Engineer: What is the target, and where does the binder sit?

Analyst: It is a PepSY domain-containing protein from Acinetobacter, possibly a single domain of it. The binder, a nanobody, is modelled against a helical stretch and a neighbouring strand. Every structure and binding outcome here is computed rather than measured.

Engineer: The target sequence is: MKFNIKKILTFLTLAISLAFFSNYMTNRDYKKNEKNIAQIFQQDTELHEKYGTIENYKLRKSGWYSGDSQEHTPYYYYHFYIKGNLKDGVIELKTYENQEKYAIKYIQ

The starting nanobody is: QVQLQESGGGLVQAGGSLRLSCAASGSDFSDDVFGWYRQAPGKQREFVAISSATGTNYAGSVKGRFTISRDNAKNTVYLQMNSLEPEDTAVYYCNVPEDSTFYWGQGTQVTVSA

In silico complex, binder last:
């Protein structure tokens, strides 16, 4: 079976471009909110009760949700690996544009 | 890379005041989010106050009594503690997150006697 090498190269180019775009979007959202996220991790008492003194954290995944007809408030979501002196774990952090509140879900 | 040194702790009677200092080096001071924490004997370290470019925040138990501030010229963060109570007795730590790593000072002891 002969495949058009031009079509194969086109698919590979598109896949590479999508990967770069996805990585760019993830980094942009995190950079925009990086200081606010650090502030949340400094002040949240339940986080420190669960993990102890936080040593570092690593972003695993992030994105943005525009809301829906039931939830009209857009939010950013982040999955972090948390390294603490009592315990390590994974959390989901939600932050809301133009609002002070946030939510943390403990994944483990 | 980042180094923090707390000072200003000591013994004080209830109702008194104390000012803690945290000297920072190796940080991007004006843009960093500095926090104060404390750890009483047998307890976990707890949040006290933070200072960021957008403002400050305090734990409920110290709000109205403690004030965090900074002096960018001296690369120093302060914690002014007023109306001290015996329950405020703890080792006080400052911290700063840099590159997703929390840097901590060695702590300064505050003891409030009845």
């Amino acid at each position: 079976m002969k495949f058009n090498i031009k079509k194969i190269l086109t698919f590979l180019t598109l896949a590479i471009s999508l990967a770069f775009f996805s990585n760019y979007m993830t980094n942009r959202d995190y950079k925009k909110n990086e200081k606010n996220i650090a502030q949340i991790f400094q002040q949240d008492t339940e986080l420190h009760e669960k993990y102890g003194t936080i040593e570092n954290y690593k972003l695993r995944k992030s994105g943005w949700y525009s809301g829906d007809s039931q939830e009209h408030t857009p939010y950013y979501y982040y999955h972090f690996y948390i390294k603490g002196n009592l315990k390590d774990g994974v959390i989901e952090l939600k932050t809301y544009e133009n609002q002070e509140k946030y939510a943390i879900k403990y994944i483990q | 890379q980042v180094q923090l040194q707390e000072s200003g702790g000591g013994l004080v009677q209830a109702g008194g005041s104390l000012r803690l200092s945290c000297a920072a080096s190796g940080s991007d001071f004006s843009d960093d989010v500095f926090g104060w924490y404390r750890q009483a004997p047998g307890k976990q370290r707890e949040f006290v106050a933070i200072s960021s470019a957008t403002g400050t925040n305090y734990a409920g138990s110290v709000k109205g009594r403690f004030t965090i501030s900074r002096d960018n010229a001296k690369n120093t963060v302060y914690l002014q503690m007023n109306s001290l109570e015996p329950e405020d007795t703890a080792v006080y730590y400052c911290n700063v997150p840099e590159d997703s790593t929390f840097y901590w000072g060695q702590g300064t002891q505050v003891t409030v006697s009845a």

Numbering is sequential along each chain, with no antibody scheme. Would the binder substitution F102Y damage the interface?

Analyst: F102, in CDR3, packs against the target's F41, Q42, I54 and Y57 and makes a backbone hydrogen bond with E55. Yes, predicted binding suffers relative to the reference, the best design so far and at present the starting one. No reliable pose emerges, perhaps because this largely hydrophobic patch accommodates a hydroxyl poorly.

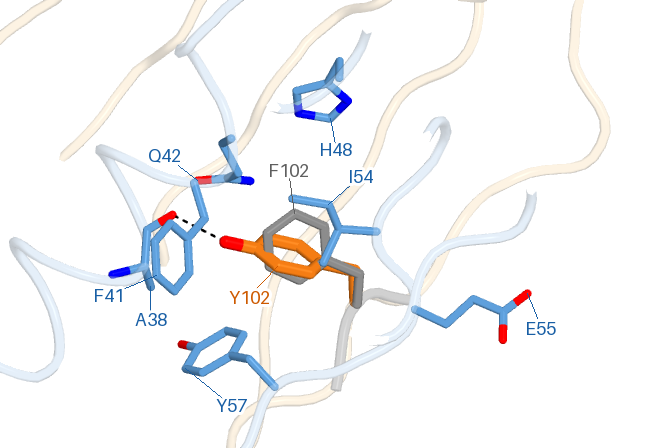
F102Y near target F41, Q42, I54 and Y57, with the old side chain gray, the new one orange and target residues blue. Here and below, any dashes link polar atoms that lie close in one sampled model; the text goes by what most predictions agree on, which may be fewer bonds.

Engineer: Does G55S, in CDR2, enhance binding?

Analyst: G55 has no consistent target contact. No, predicted binding is essentially unaltered, and the reference stays. Serine grazes the target's Q39, while the binder's S52 loses its hydrogen bond to that residue.

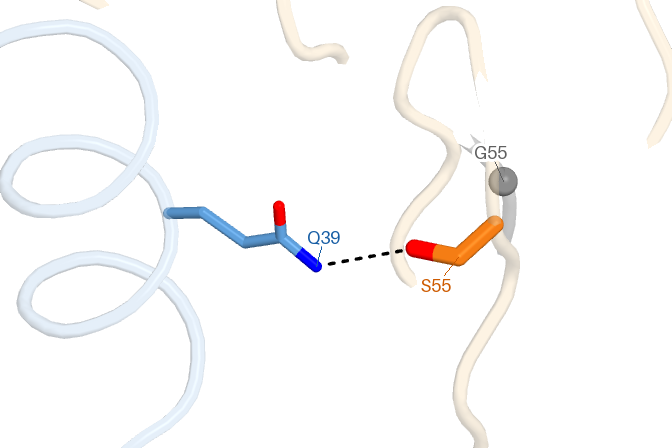
G55S near target Q39.

Engineer: Should I prioritize S52R with F102L?

Analyst: S52, in CDR2, hydrogen-bonds to the target's Q39, and F102 covers the hydrophobic patch. No, deprioritize the pair; predicted binding falls, with no dependable pose. Arginine may be too bulky or leucine a poor replacement for a flat ring, but this round cannot separate them.

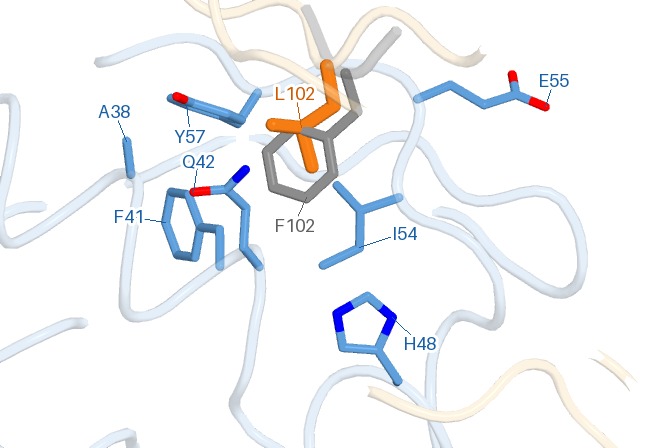
F102L near target F41, Q42, I54 and Y57.

Engineer: How does D32S stack up against the reference?

Analyst: D32, in CDR1, forms a salt bridge with the target's K35. The variant is predicted to be roughly level and is not kept. Serine makes no lasting contact, so the bridge seems to contribute little, as is common for charge pairs exposed to water.

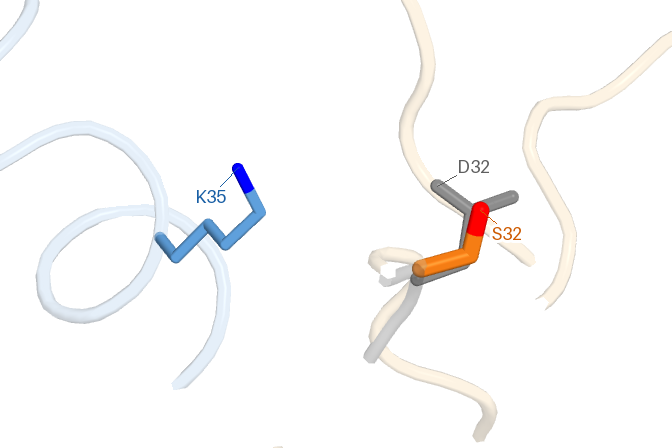
D32S near target K35.

Engineer: Does T101I with F102L bind more tightly?

Analyst: In CDR3, T101 rests on the target's N56, next to F102 on its patch. No, less tightly in the prediction, and the binder finds no convincing placement. F102L is shared with an earlier setback, which makes it the suspect, though it is never tested alone.

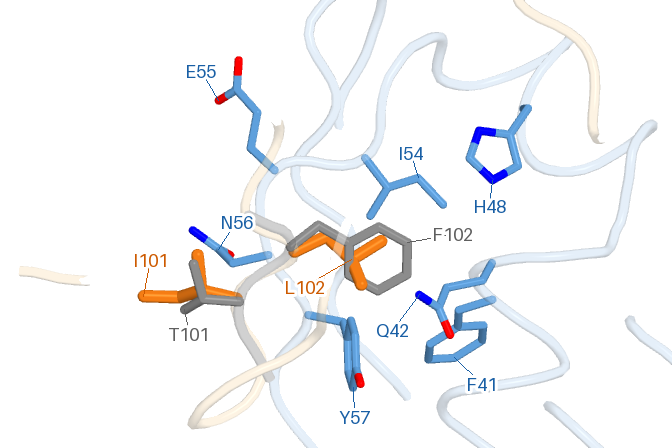
T101I and F102L near target F41, I54, N56 and Y57.

Engineer: Would S100K harm the interface?

Analyst: S100, in CDR3, hydrogen-bonds to the target's Y30, packs on Y57 and pairs with Y57's backbone. No, predicted binding benefits greatly, and this becomes the reference. Lysine keeps the backbone pairing and packs on both tyrosines. Its long hydrocarbon stem, tipped with a positive charge, plausibly suits aromatic rings better than a short hydroxyl does. In the framework, Y37 also gains packing on the target's T53, and Q44 a hydrogen bond to the backbone of the target's H48.

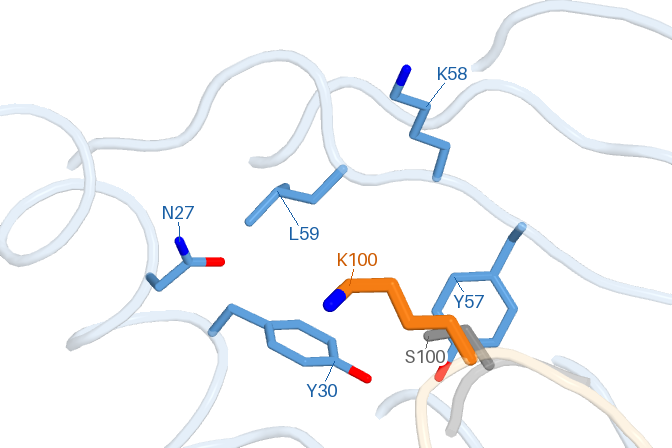
S100K near target Y30, Y57 and L59.

Engineer: Does V33I with F102A improve binding?

Analyst: V33, in CDR1, packs on the target's K35, Q39 and Q42, and its backbone hydrogen-bonds to Q42. F102 still covers its patch. No, predicted binding drops sharply, leaving no trustworthy pose. Alanine would strip away the ring's packing, a likely cause, although V33I may contribute.

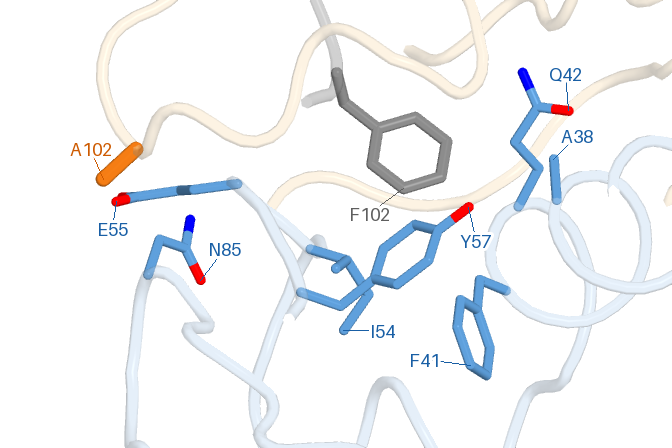
F102A near target F41, I54 and Y57, with the variant laid onto the earlier design's pose.

Engineer: Is K100Y with T101Y worth prioritizing?

Analyst: K100 lies against the target's Y30 and Y57, while T101 now only brushes E55 and N56. No, deprioritize it; predicted binding falls steeply and no reliable pose remains. Adjacent bulky rings may crowd the loop where it pairs with the target strand, or losing the lysine may be enough.

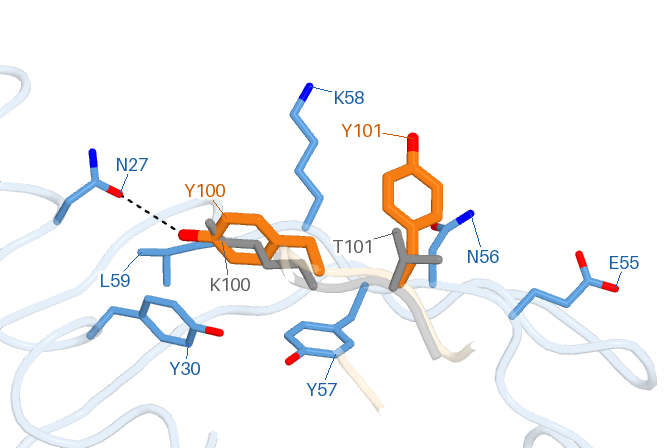
K100Y and T101Y near target Y30, E55, N56 and Y57.

Engineer: Where does S52I with T101I stand against the reference?

Analyst: S52 hydrogen-bonds to the target's Q39, and T101 skims the strand. The pair is predicted to be far behind. The binder adopts a different pose, with I52 grazing the target's H48 and I101 the target's E100, K101 and Y102. Replacing small polar groups with branched hydrophobic ones may disfavor the original fit, but neither substitution can be singled out.

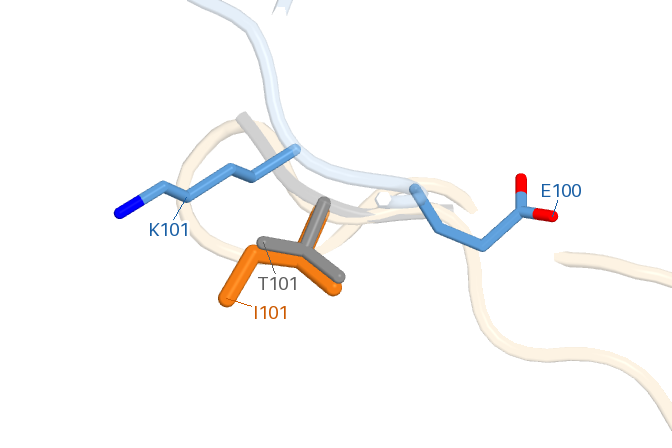
T101I near target E100 and K101, with the old binder laid onto the new pose.

Engineer: Does F34I with P97V give tighter binding?

Analyst: F34, in CDR1, has only slight contact with the target's Q42, and P97, in CDR3, packs on A38 and Q42. Yes, predicted binding is tighter, and both substitutions enter the reference. I34 remains marginal, whereas V97 keeps proline's contacts and also reaches the target's Y57. Valine may bridge helix and strand better, though the credit belongs to the pair.

Elsewhere, the binder's W104 gains a hydrogen bond to the backbone of the target's I54, and the binder's I50 shifts from Q42 to Q43. The extra Y37 and Q44 contacts that came with S100K disappear.

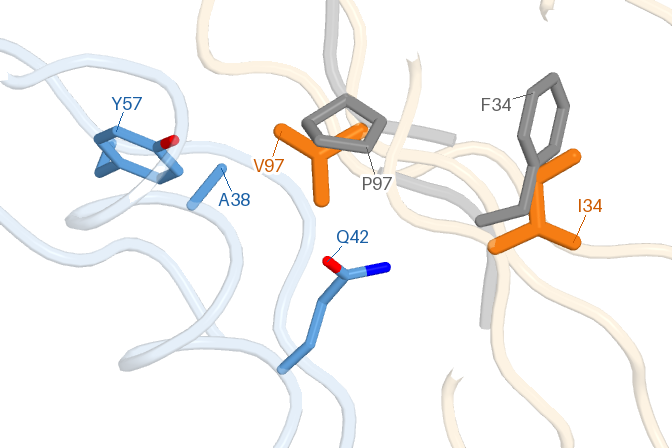
F34I and P97V near target A38, Q42 and Y57.

Engineer: Would S52H with N57Y weaken the interface?

Analyst: In CDR2, S52 now only skims the target's Q39, and N57 hydrogen-bonds to Q43. Yes, predicted binding suffers. Histidine packs on Q39 and hydrogen-bonds to it, but tyrosine merely grazes Q39 and Q43. Losing asparagine's bond may outweigh the gain, or the larger side chains may fit poorly together.

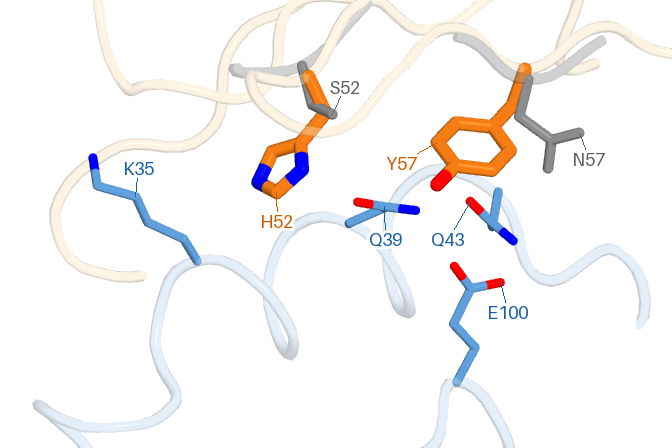
S52H and N57Y near target Q39 and Q43.

Engineer: Does D32Q strengthen binding?

Analyst: D32 still pairs with the target's K35. No, predicted binding hardly moves, so aspartate stays. Glutamine finds no stable partner, and the binder's I50 slips from Q43 to Q42. As with serine, the salt bridge appears dispensable.

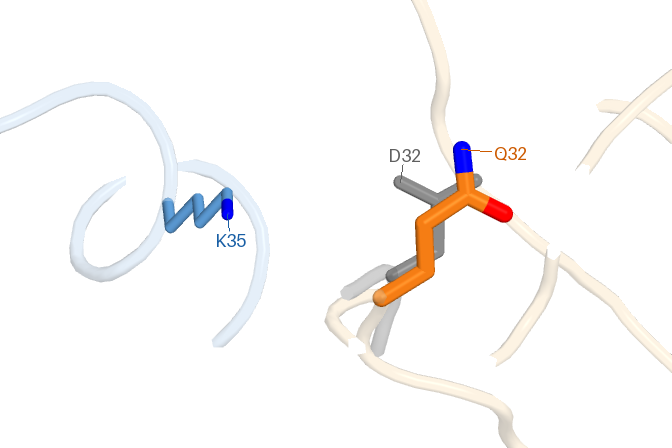
D32Q near target K35.

Engineer: Should I put V33P high on my list?

Analyst: V33 currently packs on the target's Q39 and Q42, with a backbone hydrogen bond to Q42. Yes, prioritize it; predicted binding rises, and it joins the reference. Proline keeps that bond and the Q39 packing. The binder's S52 regains its bond to Q39 and I50 returns from Q43 to Q42, while W104 loses its bond to the target's I54. These trades do not clearly explain the gain, but proline may stiffen CDR1 in a suitable shape.

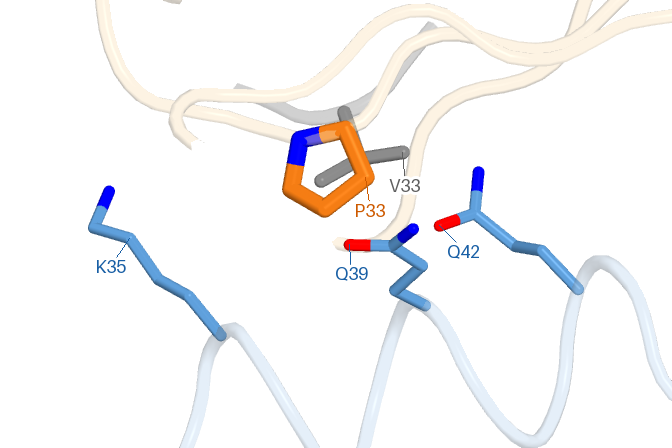
V33P near target K35, Q39 and Q42.

Engineer: How does G55S compare on this reference?

Analyst: G55 again has no steady partner. The prediction is roughly level, so glycine stays. Serine now hydrogen-bonds to the target's Q39, but a bond at the rim may do little more than replace one to water.

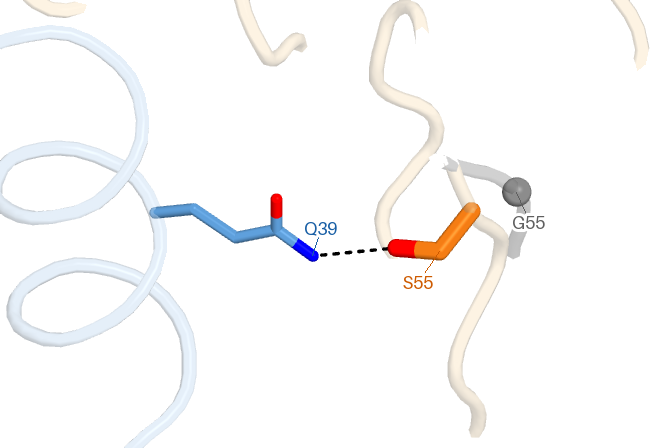
G55S near target Q39.

Engineer: Does S30E make the binder hold more tightly?

Analyst: S30, in CDR1, makes no regular contact with the target. No, predicted binding is about as tight, and the reference stands. Glutamate makes none either, so its charge presumably faces solvent.

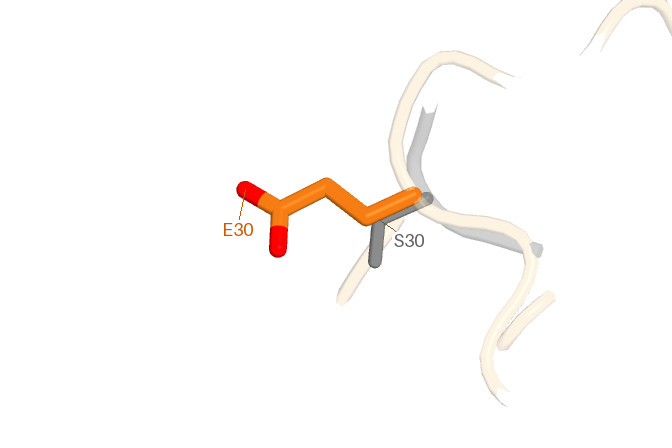
S30E, with no target residue close enough to be drawn.

Engineer: Would G35W disrupt the interface?

Analyst: G35, in CDR1, lightly touches the target's Q42. Yes, predicted binding suffers badly. The pose changes, with tryptophan packing on the target's Q43. Glycine probably leaves room for Q42 that a large ring takes away.

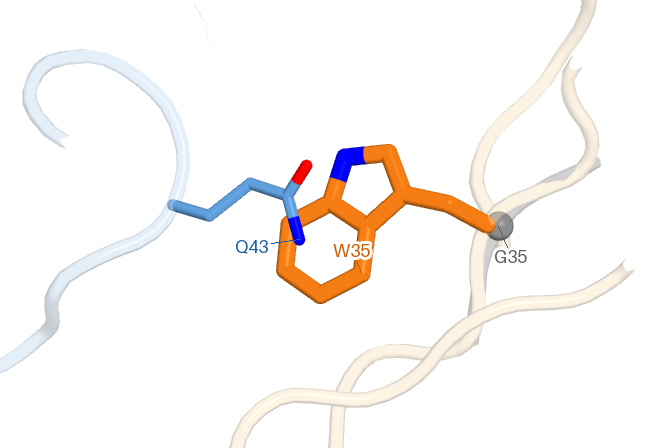
G35W near target Q43, with the old binder laid onto the new pose.

Engineer: Which design is best overall?

Analyst: The one carrying V33P, F34I, P97V and S100K. It is predicted to bind far better than the start, with a confidently modelled interface.

Its sequence is: QVQLQESGGGLVQAGGSLRLSCAASGSDFSDDPIGWYRQAPGKQREFVAISSATGTNYAGSVKGRFTISRDNAKNTVYLQMNSLEPEDTAVYYCNVVEDKTFYWGQGTQVTVSA

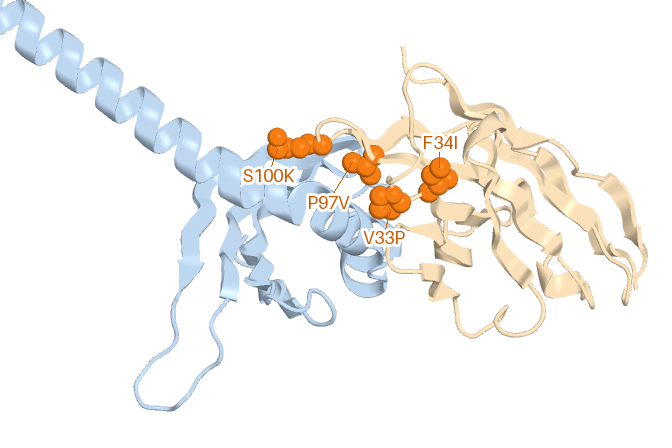
The final complex, with the target pale blue, the binder pale orange and side chains that differ from the start as orange spheres.

Engineer: So what does this target want from a binder?

Analyst: Along the target strand, the predictions favor a CDR3 that pairs backbone to backbone with E55 and Y57. They favor phenylalanine at binder position 102 for the patch around F41 and I54, and lysine at 100 against Y30 and Y57, the largest gain. Valine at 97 comes with isoleucine at 34, tested only together.

On the helix, the target's Q42 is the hub, hydrogen-bonded by the binder's Y37, N95 and the backbone at 33, where proline is preferred. Small polar residues at binder positions 52 and 57 appear to suit the target's Q39 and Q43, though they are changed only in combinations.

The predictions argue against replacing the binder's F102, putting a large ring at 35, or combining bulkier residues at 52, 57 and 101. The substitutions tried at binder positions 30, 32 and 55 make little predicted difference, even when they break a salt bridge or add a hydrogen bond.